The binder covered an arginine-rich surface of a bacterial DUF488 domain-containing protein, made up of a basic loop, neighbouring helices and the edge of a strand. All structures and binding effects described here were computational predictions, not measurements.

Target sequence: MTLRVVTIGVYGFDEESFLRTLREADVELLLDVRQRRGVRGPEYAWANSRRLQAALAEAGIAYEHHPELSPTTELRRLQYAEDDRQGVGKRNRRVLAGEYARRYTAEILGSADLAPIRSALPRGAALFCVERDPEACHRSLIAERLHVQVEHLRP

Starting sequence of the 64-residue minibinder: QPYSVSPAALAGMSPSERRRALLQARNLAFDDEEERRYAEFDRRNGGSQDLDEQDEKLDDFFDN

Computed backbone of the complex, before any changes:
Amino acid sequence: MTLRVVTIGVYGFDEESFLRTLREADVELLLDVRQRRGVRGPEYAWANSRRLQAALAEAGIAYEHHPELSPTTELRRLQYAEDDRQGVGKRNRRVLAGEYARRYTAEILGSADLAPIRSALPRGAALFCVERDPEACHRSLIAERLHVQVEHLRP
Amino acid sequence: QPYSVSPAALAGMSPSERRRALLQARNLAFDDEEERRYAEFDRRNGGSQDLDEQDEKLDDFFDN
């Protein structure tokens, strides 16, 4: 069968539903593509780096951090400006700005070597970042570049 | 070198094992630095704030 990757975010999950969703999708490896791995506020503190890694280990899910696939602060600021123009915040962002998507693809994915990552993927791998909707997150751009079947896991 | 992997240990690993070991060592060092940086941020910026505004302040903080 064709290699499949899932994507998953933080917003809209709690720890229990997040782990259950990963288990039901047969995830064996979580690829964390966040630049900053701390989420402010108590509601999503379970997604902070050390807590998340401990929970994944308890669930038997391997973890890798890939900051080389994360957006730069400059790219995030471009998106913040578009969010302001649209009257939204990060938690209700629905789509990436076109400039962000073009520059992320050209600059980050253009210089990345995804071959080692692709060749090391188990049957169940998840690309992970924060945003609720995959269309508002660079995880969808990474998934597209991998040339695999993609399923977006939603809360 | 608190999170380095010794040359002898690396020599005994397959290429894929070596890759994962080096990624893990990097991850452990990055975790310690992030924990320190977030503690410092919270000390300087304590009190309730708009969470989206805090994310933007974090980006400024980490870049400086």
């Amino acid at each position: 069968m064709t290699l499949r990757v899932v994507t998953i975010g933080v917003y809209g999950f709690d720890e229990e539903s997040f782990l259950r969703t990963l288990r039901e999708a047969d995830v064996e490896l979580l690829l964390d593509v966040r630049q900053r791995r701390g989420v402010r506020g108590p509601e999503y503190a379970w997604a902070n780096s050390r807590r998340l890694q401990a929970a994944l280990a308890e669930a038997g899910i391997a973890y890798e951090h890939h900051p080389e696939l994360s957006p730069t602060t400059e790219l995030r600021r471009l998106q913040y400006a578009e969010d302001d123009r649209q009257g939204v915040g990060k938690r209700n962002r629905r789509v990436l700005a076109g400039e962000y998507a073009r520059r992320y693809t050209a600059e980050i994915l253009g210089s990345a070597d995804l071959a080692p990552i692709r060749s090391a993927l188990p049957r169940g791998a998840a690309l992970f970042c924060v945003e609720r909707d995959p269309e508002a997150c660079h995880r969808s751009l990474i998934a597209e570049r991998l040339h695999v079947q993609v399923e977006h896991l939603r809360p | 070198q608190p999170y380095s992997v010794s040359p002898a240990a690396l020599a005994g690993m397959s290429p894929s094992e070596r890759r994962r070991a080096l990624l893990q060592a990097r991850n452990l060092a990055f975790d310690d630095e992030e924990e320190r940086r977030y503690a410092e941020f919270d000390r300087r910026n304590g009190g309730s704030q708009d969470l989206d505004e805090q994310d933007e302040k974090l980006d400024d903080f980490f870049d400086n």

The binder's second helix ran from the target's Glu64 and Glu68 past Arg37 and Arg50 to Arg40. Its third helix faced the target's Arg36, Arg76, Arg77 and Tyr80. Each design was built on the best design so far and compared with it.

Tyrosine in place of the binder's Arg19 was predicted to be neutral. Both side chains rested against the target's Pro116 from the second helix, so the ring took over an existing contact. Nearby, the binder's Asn27 traded hydrogen bonds with the target's Arg37 and Gln53 for one to the His65 backbone. The starting design was kept.

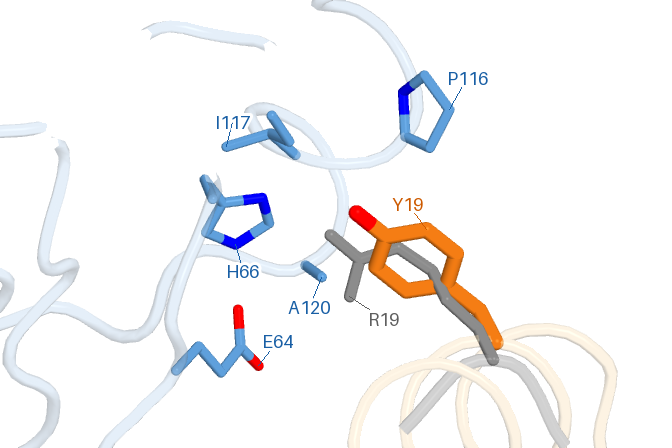
Tyrosine (orange) in place of Arg19 (gray), with target residues in blue, including Glu64, His66 and Pro116. Only one of the repeated predictions is pictured each time, with dashes for its possible hydrogen bonds; the text counts only contacts that most of the models share.

Proline in place of Leu51, in the binder's third helix, was predicted to be beneficial. Leucine had lain against the target's Arg40, Gly41 and Arg91, whereas proline only grazed Arg91. However, the binder's Gln54 now reached the target's Arg40, Asp55 formed a salt bridge with Arg36, and Glu56 no longer sat close to the like-charged Asp84. The compact, rigid proline may have let the helix settle more favourably. This became the best design so far.

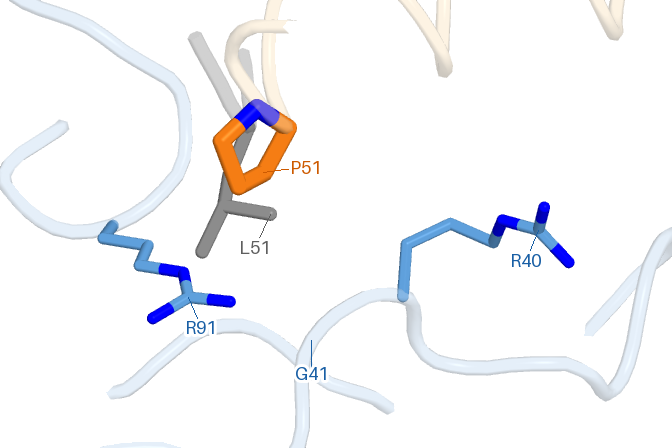
Proline in place of Leu51, with the target's Arg40, Gly41 and Arg91.

A design with glutamate in place of Asp32, phenylalanine in place of Asp55 and leucine in place of Asp59 underperformed in silico. Position 32 lost its salt bridge to the target's Arg50. The hydrophobic newcomers both packed against the target's Tyr80, but gave up the aspartates' bridges to Arg36 and, for position 59, Arg76. Packing apparently did not make up for charge pairing, although the mutations could not be judged separately. None was retained.

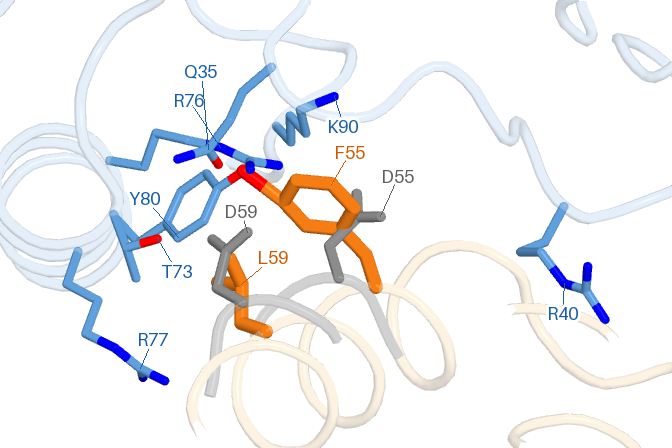
Leucine in place of Asp59 and phenylalanine in place of Asp55, with the target's Arg76, Tyr80 and Lys90.

Combining isoleucine in place of Phe30, valine in place of Phe41 and alanine in place of Glu56 was predicted to be severely damaging. The original residues had touched the target's His65 and Pro67, Arg40 (marginally) and Tyr80, respectively. No reliable binding arrangement emerged, so contacts could not explain the loss, and the design was dropped. Isoleucine and valine, which branch close to the backbone, may have weakened the second helix.

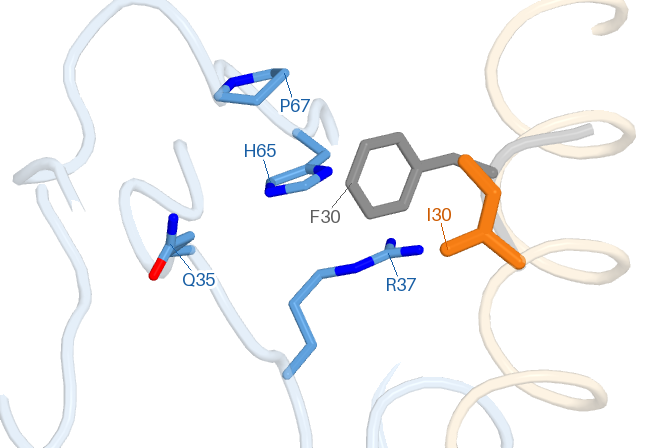
Isoleucine in place of Phe30, with the target's Arg37, His65 and Pro67.

With arginine in place of Glu56, the binder outperformed the best design so far in silico. Arginine preserved the packing against the target's Tyr80 and added a salt bridge to Asp84. The charge reversal probably helped because this position faced an acidic spot on an otherwise largely basic surface. Arg56 was carried forward alongside Pro51.

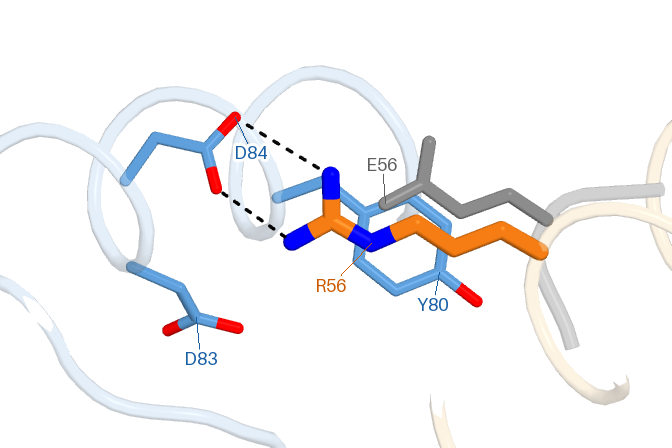
Arginine in place of Glu56, with the target's Tyr80, Asp83 and Asp84.

Proline in place of Phe41 was predicted to be strongly deleterious. Phenylalanine had only brushed the target's Arg40, and proline made no lasting contact. Yet the binder shifted on the target, and its Arg19 and Leu23 both lost hold of the target's Glu64. Proline cannot donate a backbone hydrogen bond, so distortion of the second helix was a likely cause. Phe41 was kept.

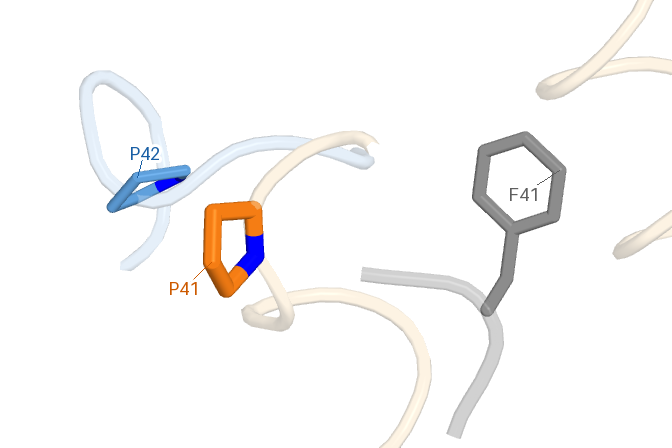
Proline in place of Phe41 near the target's Pro42, with the old binder overlaid on the new pose.

Tyrosine in place of Arg19, glutamine in place of Asp31 and aspartate in place of Glu35 were together predicted to be tolerated. Tyrosine gave up the salt bridge that Arg19 had by then formed with the target's Glu64. Glutamine lost a bridge to the target's Arg37 but kept the hydrogen bonds to Ser49 and Gln53, while the shorter acid at position 35 still paired with Arg50. The lost bridges thus seemed dispensable in this combination, which was not adopted.

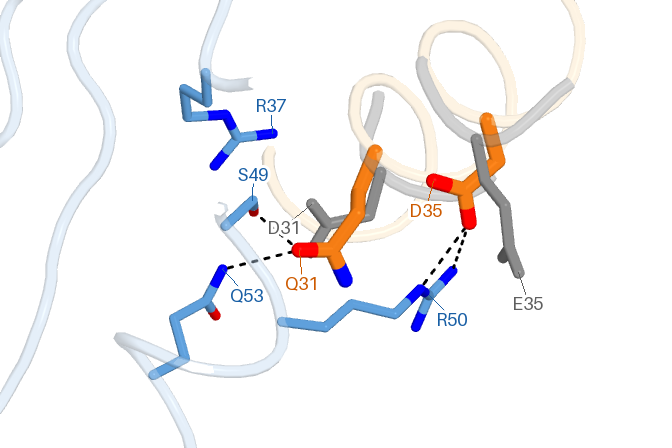
Glutamine in place of Asp31 and aspartate in place of Glu35, with the target's Arg37, Ser49, Arg50 and Gln53.

Threonine in place of Phe30 was predicted to be neutral. The ring's packing against the target's His65 and Pro67 gave way to a hydrogen bond with Arg37, perhaps an even exchange. Because threonine also branches near the backbone, branching at this position alone seemed unlikely to explain the earlier result with isoleucine. The best design so far was unchanged.

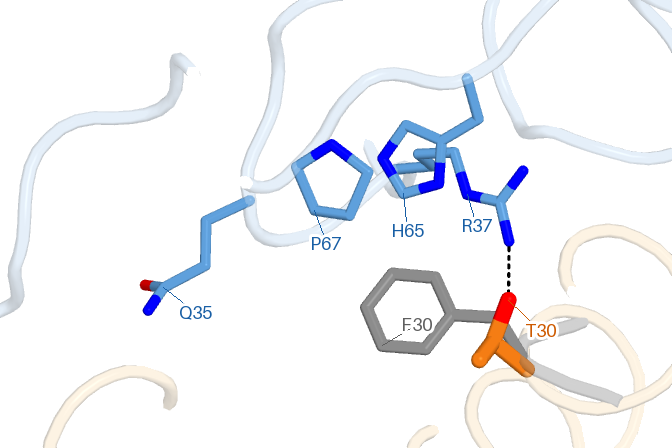
Threonine in place of Phe30, with the target's Arg37, His65 and Pro67.

The design with aspartate in place of Glu34 underperformed in silico. From the second helix, glutamate had packed against the target's Arg37, paired with its charge and hydrogen-bonded to its backbone. Aspartate, one methylene shorter, retained only the salt bridge, and the binder's Tyr38 lost a hydrogen bond to the target's Arg36. Reach therefore appeared to matter as well as charge, and Glu34 stayed.

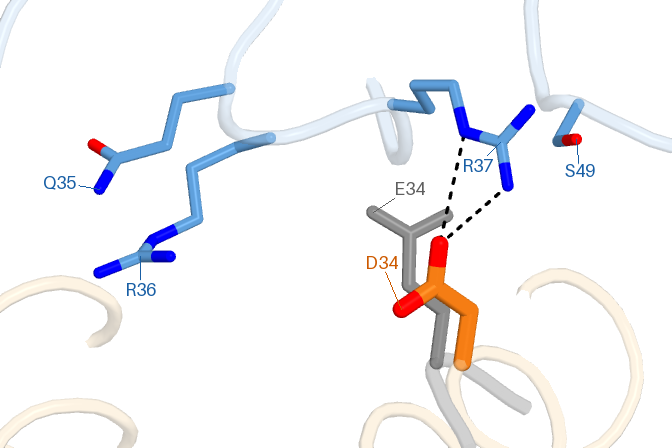
Aspartate in place of Glu34, with the target's Arg36, Arg37 and Ser49.

Asparagine in place of Asp63, at the end of the third helix, was predicted to be tolerated. Both residues packed against the target's Thr73. The aspartate's starting salt bridge to the target's Arg77 was already absent, which may explain why removing the charge mattered little. The mutation was not carried forward.

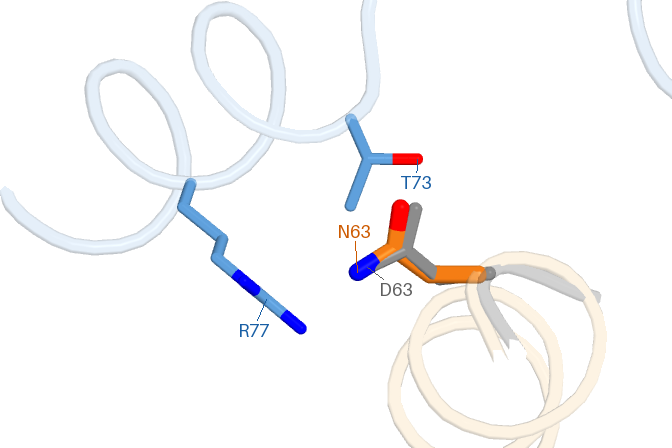
Asparagine in place of Asp63, with the target's Thr73 and Arg77.

Lysine in place of Leu23 was predicted to be highly damaging. Leucine had packed against the target's Glu64 and His66, whereas lysine made only glancing contact with Glu64 despite its opposite charge. The binder's Arg19 and Arg26 also lost their salt bridges to the target's Glu64 and Glu68. Leucine's nonpolar bulk probably seated this end of the second helix, and it was retained.

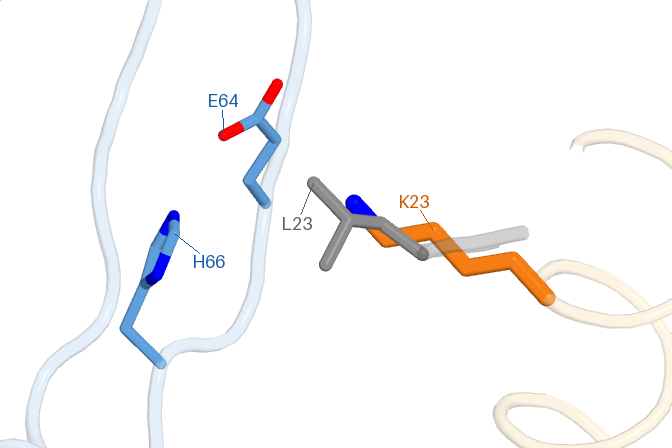
Lysine in place of Leu23, with the target's Glu64 and His66.

Asparagine in place of Gln1, leucine in place of Phe30 and glutamine in place of Asn64 were jointly predicted to be advantageous. Neither terminal residue engaged the target consistently, before or after. Leucine touched the target's Arg37, His65 and Pro67 only lightly, where phenylalanine had packed against the latter pair, and the binder's Asn27 gained a backbone hydrogen bond to Arg37. A smaller side chain may have allowed this approach, but no mutation could be credited individually. All three entered the best design so far.

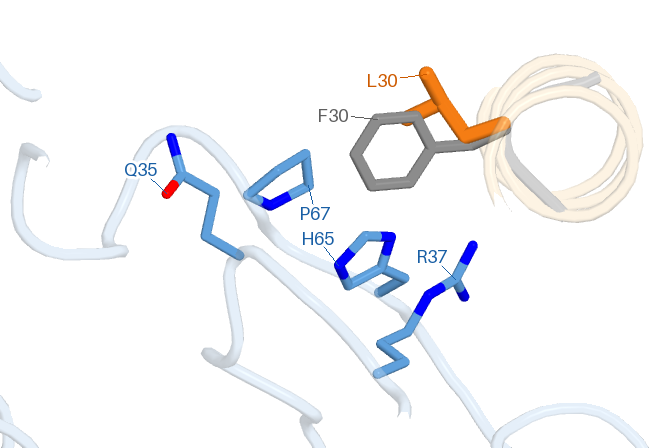
Leucine in place of Phe30, with the target's Arg37, His65 and Pro67.

With glutamine in place of Asp55, the binder underperformed by a wide margin in silico. The salt bridge to the target's Arg36 was replaced by hydrogen bonds to the backbone of Gly38 and Arg40, and packing against Arg40. Farther away, the binder's Arg26 lost its bridge to the target's Glu68. Neutral hydrogen bonds seemed a poor substitute for a carboxylate beside Arg36, so Asp55 remained.

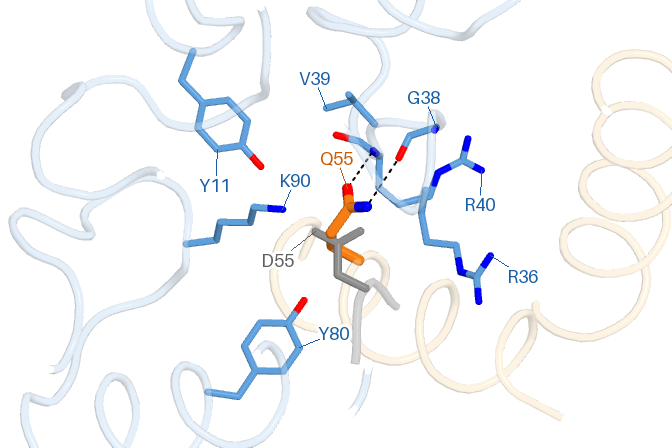
Glutamine in place of Asp55, with the target's Arg36, Gly38 and Arg40.

Aspartate in place of Leu58 was predicted to be deleterious. Leucine had packed against the target's Arg36 and Arg40. Aspartate formed salt bridges with both, but no longer packed against Arg40, and the binder's Gln54 lost its hydrogen bond to that residue. Covering the arginines' nonpolar stems may have been worth more than adding another acid, which is costly to strip of water. Leu58 was kept.

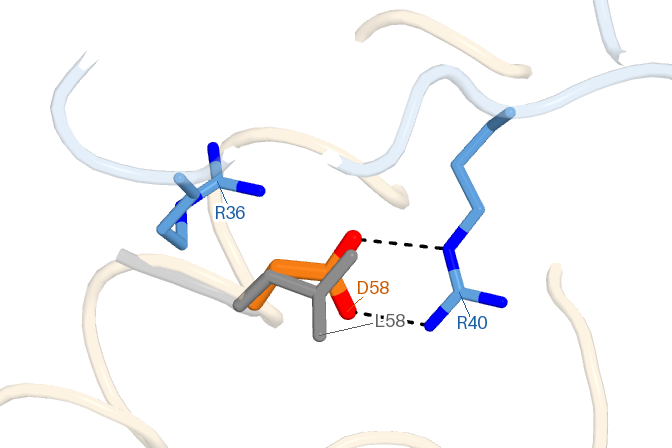
Aspartate in place of Leu58, with the target's Arg36 and Arg40.

A design carrying glutamine in place of Arg19, lysine in place of Arg56 and glutamate in place of Asp59 was predicted to be strongly deleterious. Lysine still paired with the target's Asp84, and glutamate with Arg36 and Arg76. Glutamine lost the bridge to the target's Glu64, and the binder's Leu23 lost its packing. Since that bridge had seemed dispensable with tyrosine, the contacts did not single out a cause. The design was set aside.

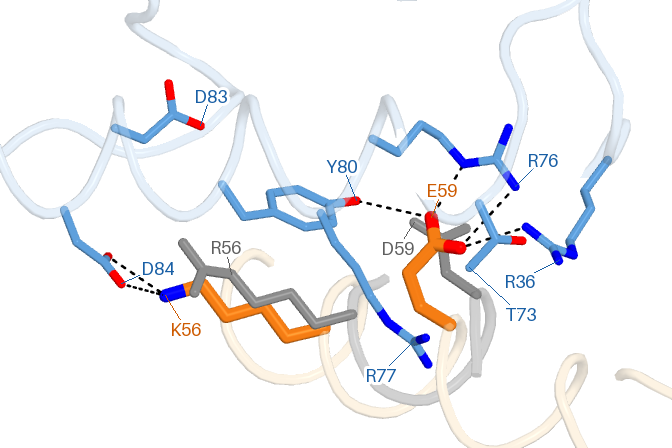
Glutamate in place of Asp59 and lysine in place of Arg56, with the target's Arg36, Arg76, Tyr80 and Asp84.

Alanine in place of Glu34, serine in place of Asp55 and glutamate in place of Asp59 together underperformed greatly in silico. Alanine abandoned the target's Arg37, and serine lost the bridge to Arg36. Glutamate kept its charge pairs but lost the hydrogen bond to the target's Tyr80. The result agreed with the single mutations at positions 34 and 55, although the blame could not be apportioned. None of the three was kept.

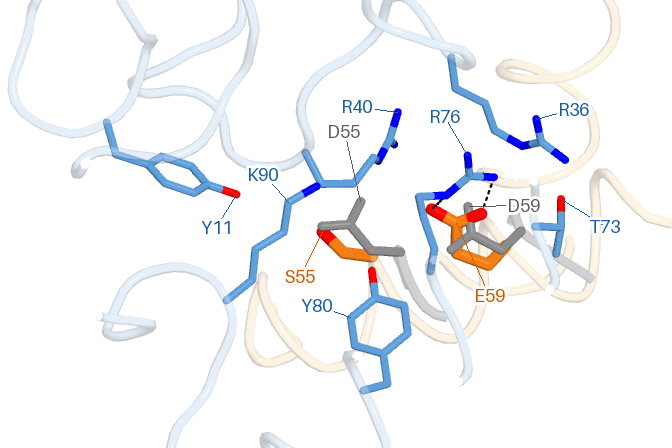
Glutamate in place of Asp59 and serine in place of Asp55, with the target's Arg36, Arg40, Arg76 and Tyr80.

Proline in place of Arg26 was predicted to be severely damaging. Arginine had hydrogen-bonded to the backbone of the target's His65, packed against Pro67 and paired with Glu68. Proline maintained none of this, and the binder's Arg19 and Leu23 also lost their contacts. The missing side chain and a disturbed second helix probably both contributed, and Arg26 was retained.

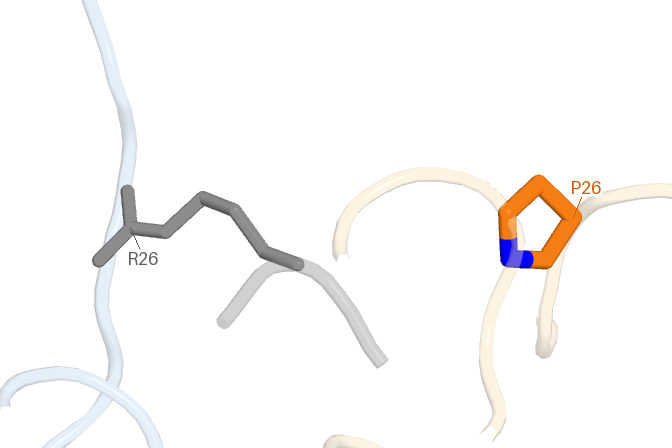
Proline in place of Arg26, with the old binder overlaid on the new pose and no target residue near enough to be drawn.

The best design overall carried Asn1, Leu30, Pro51, Arg56 and Gln64. It far outperformed the starting design in silico, and its interface was predicted with confidence.

Final sequence: NPYSVSPAALAGMSPSERRRALLQARNLALDDEEERRYAEFDRRNGGSQDPDEQDRKLDDFFDQ

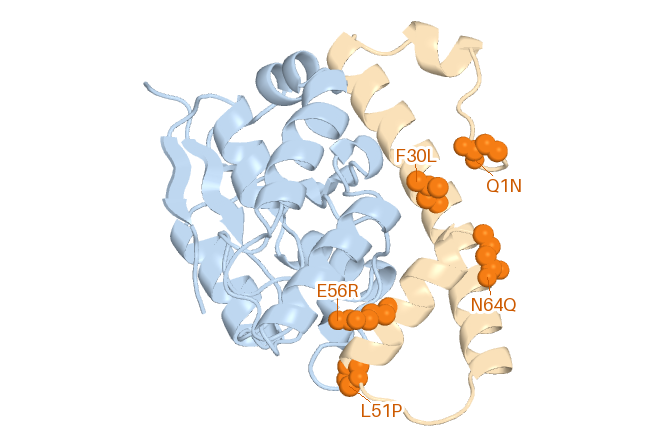
The final complex, with the target in pale blue, the binder in pale orange and the side chains that differ from the start as orange spheres.

For this target, the predictions favoured acids placed precisely against the arginines: a glutamate at binder position 34, long enough to reach the backbone of the target's Arg37, and an aspartate at position 55 beside Arg36. Every design that replaced the binder's Asp59 fared worse, though it was never changed alone. Binder arginines suited the acidic edges, with position 26 facing the target's Glu68 and position 56 facing Asp84. Leucine was favoured at position 23, against the target's Glu64 and His66, and at position 58, against Arg36 and Arg40. Binder positions 19, 30 and 63 accepted some variation.

The predictions argued against shortening or neutralising the key acids, and against exchanging either of those leucines for a charged residue, even a complementary one. Proline was favoured at position 51, early in the third helix, but was best avoided within the second helix, which carried much of the modelled interface.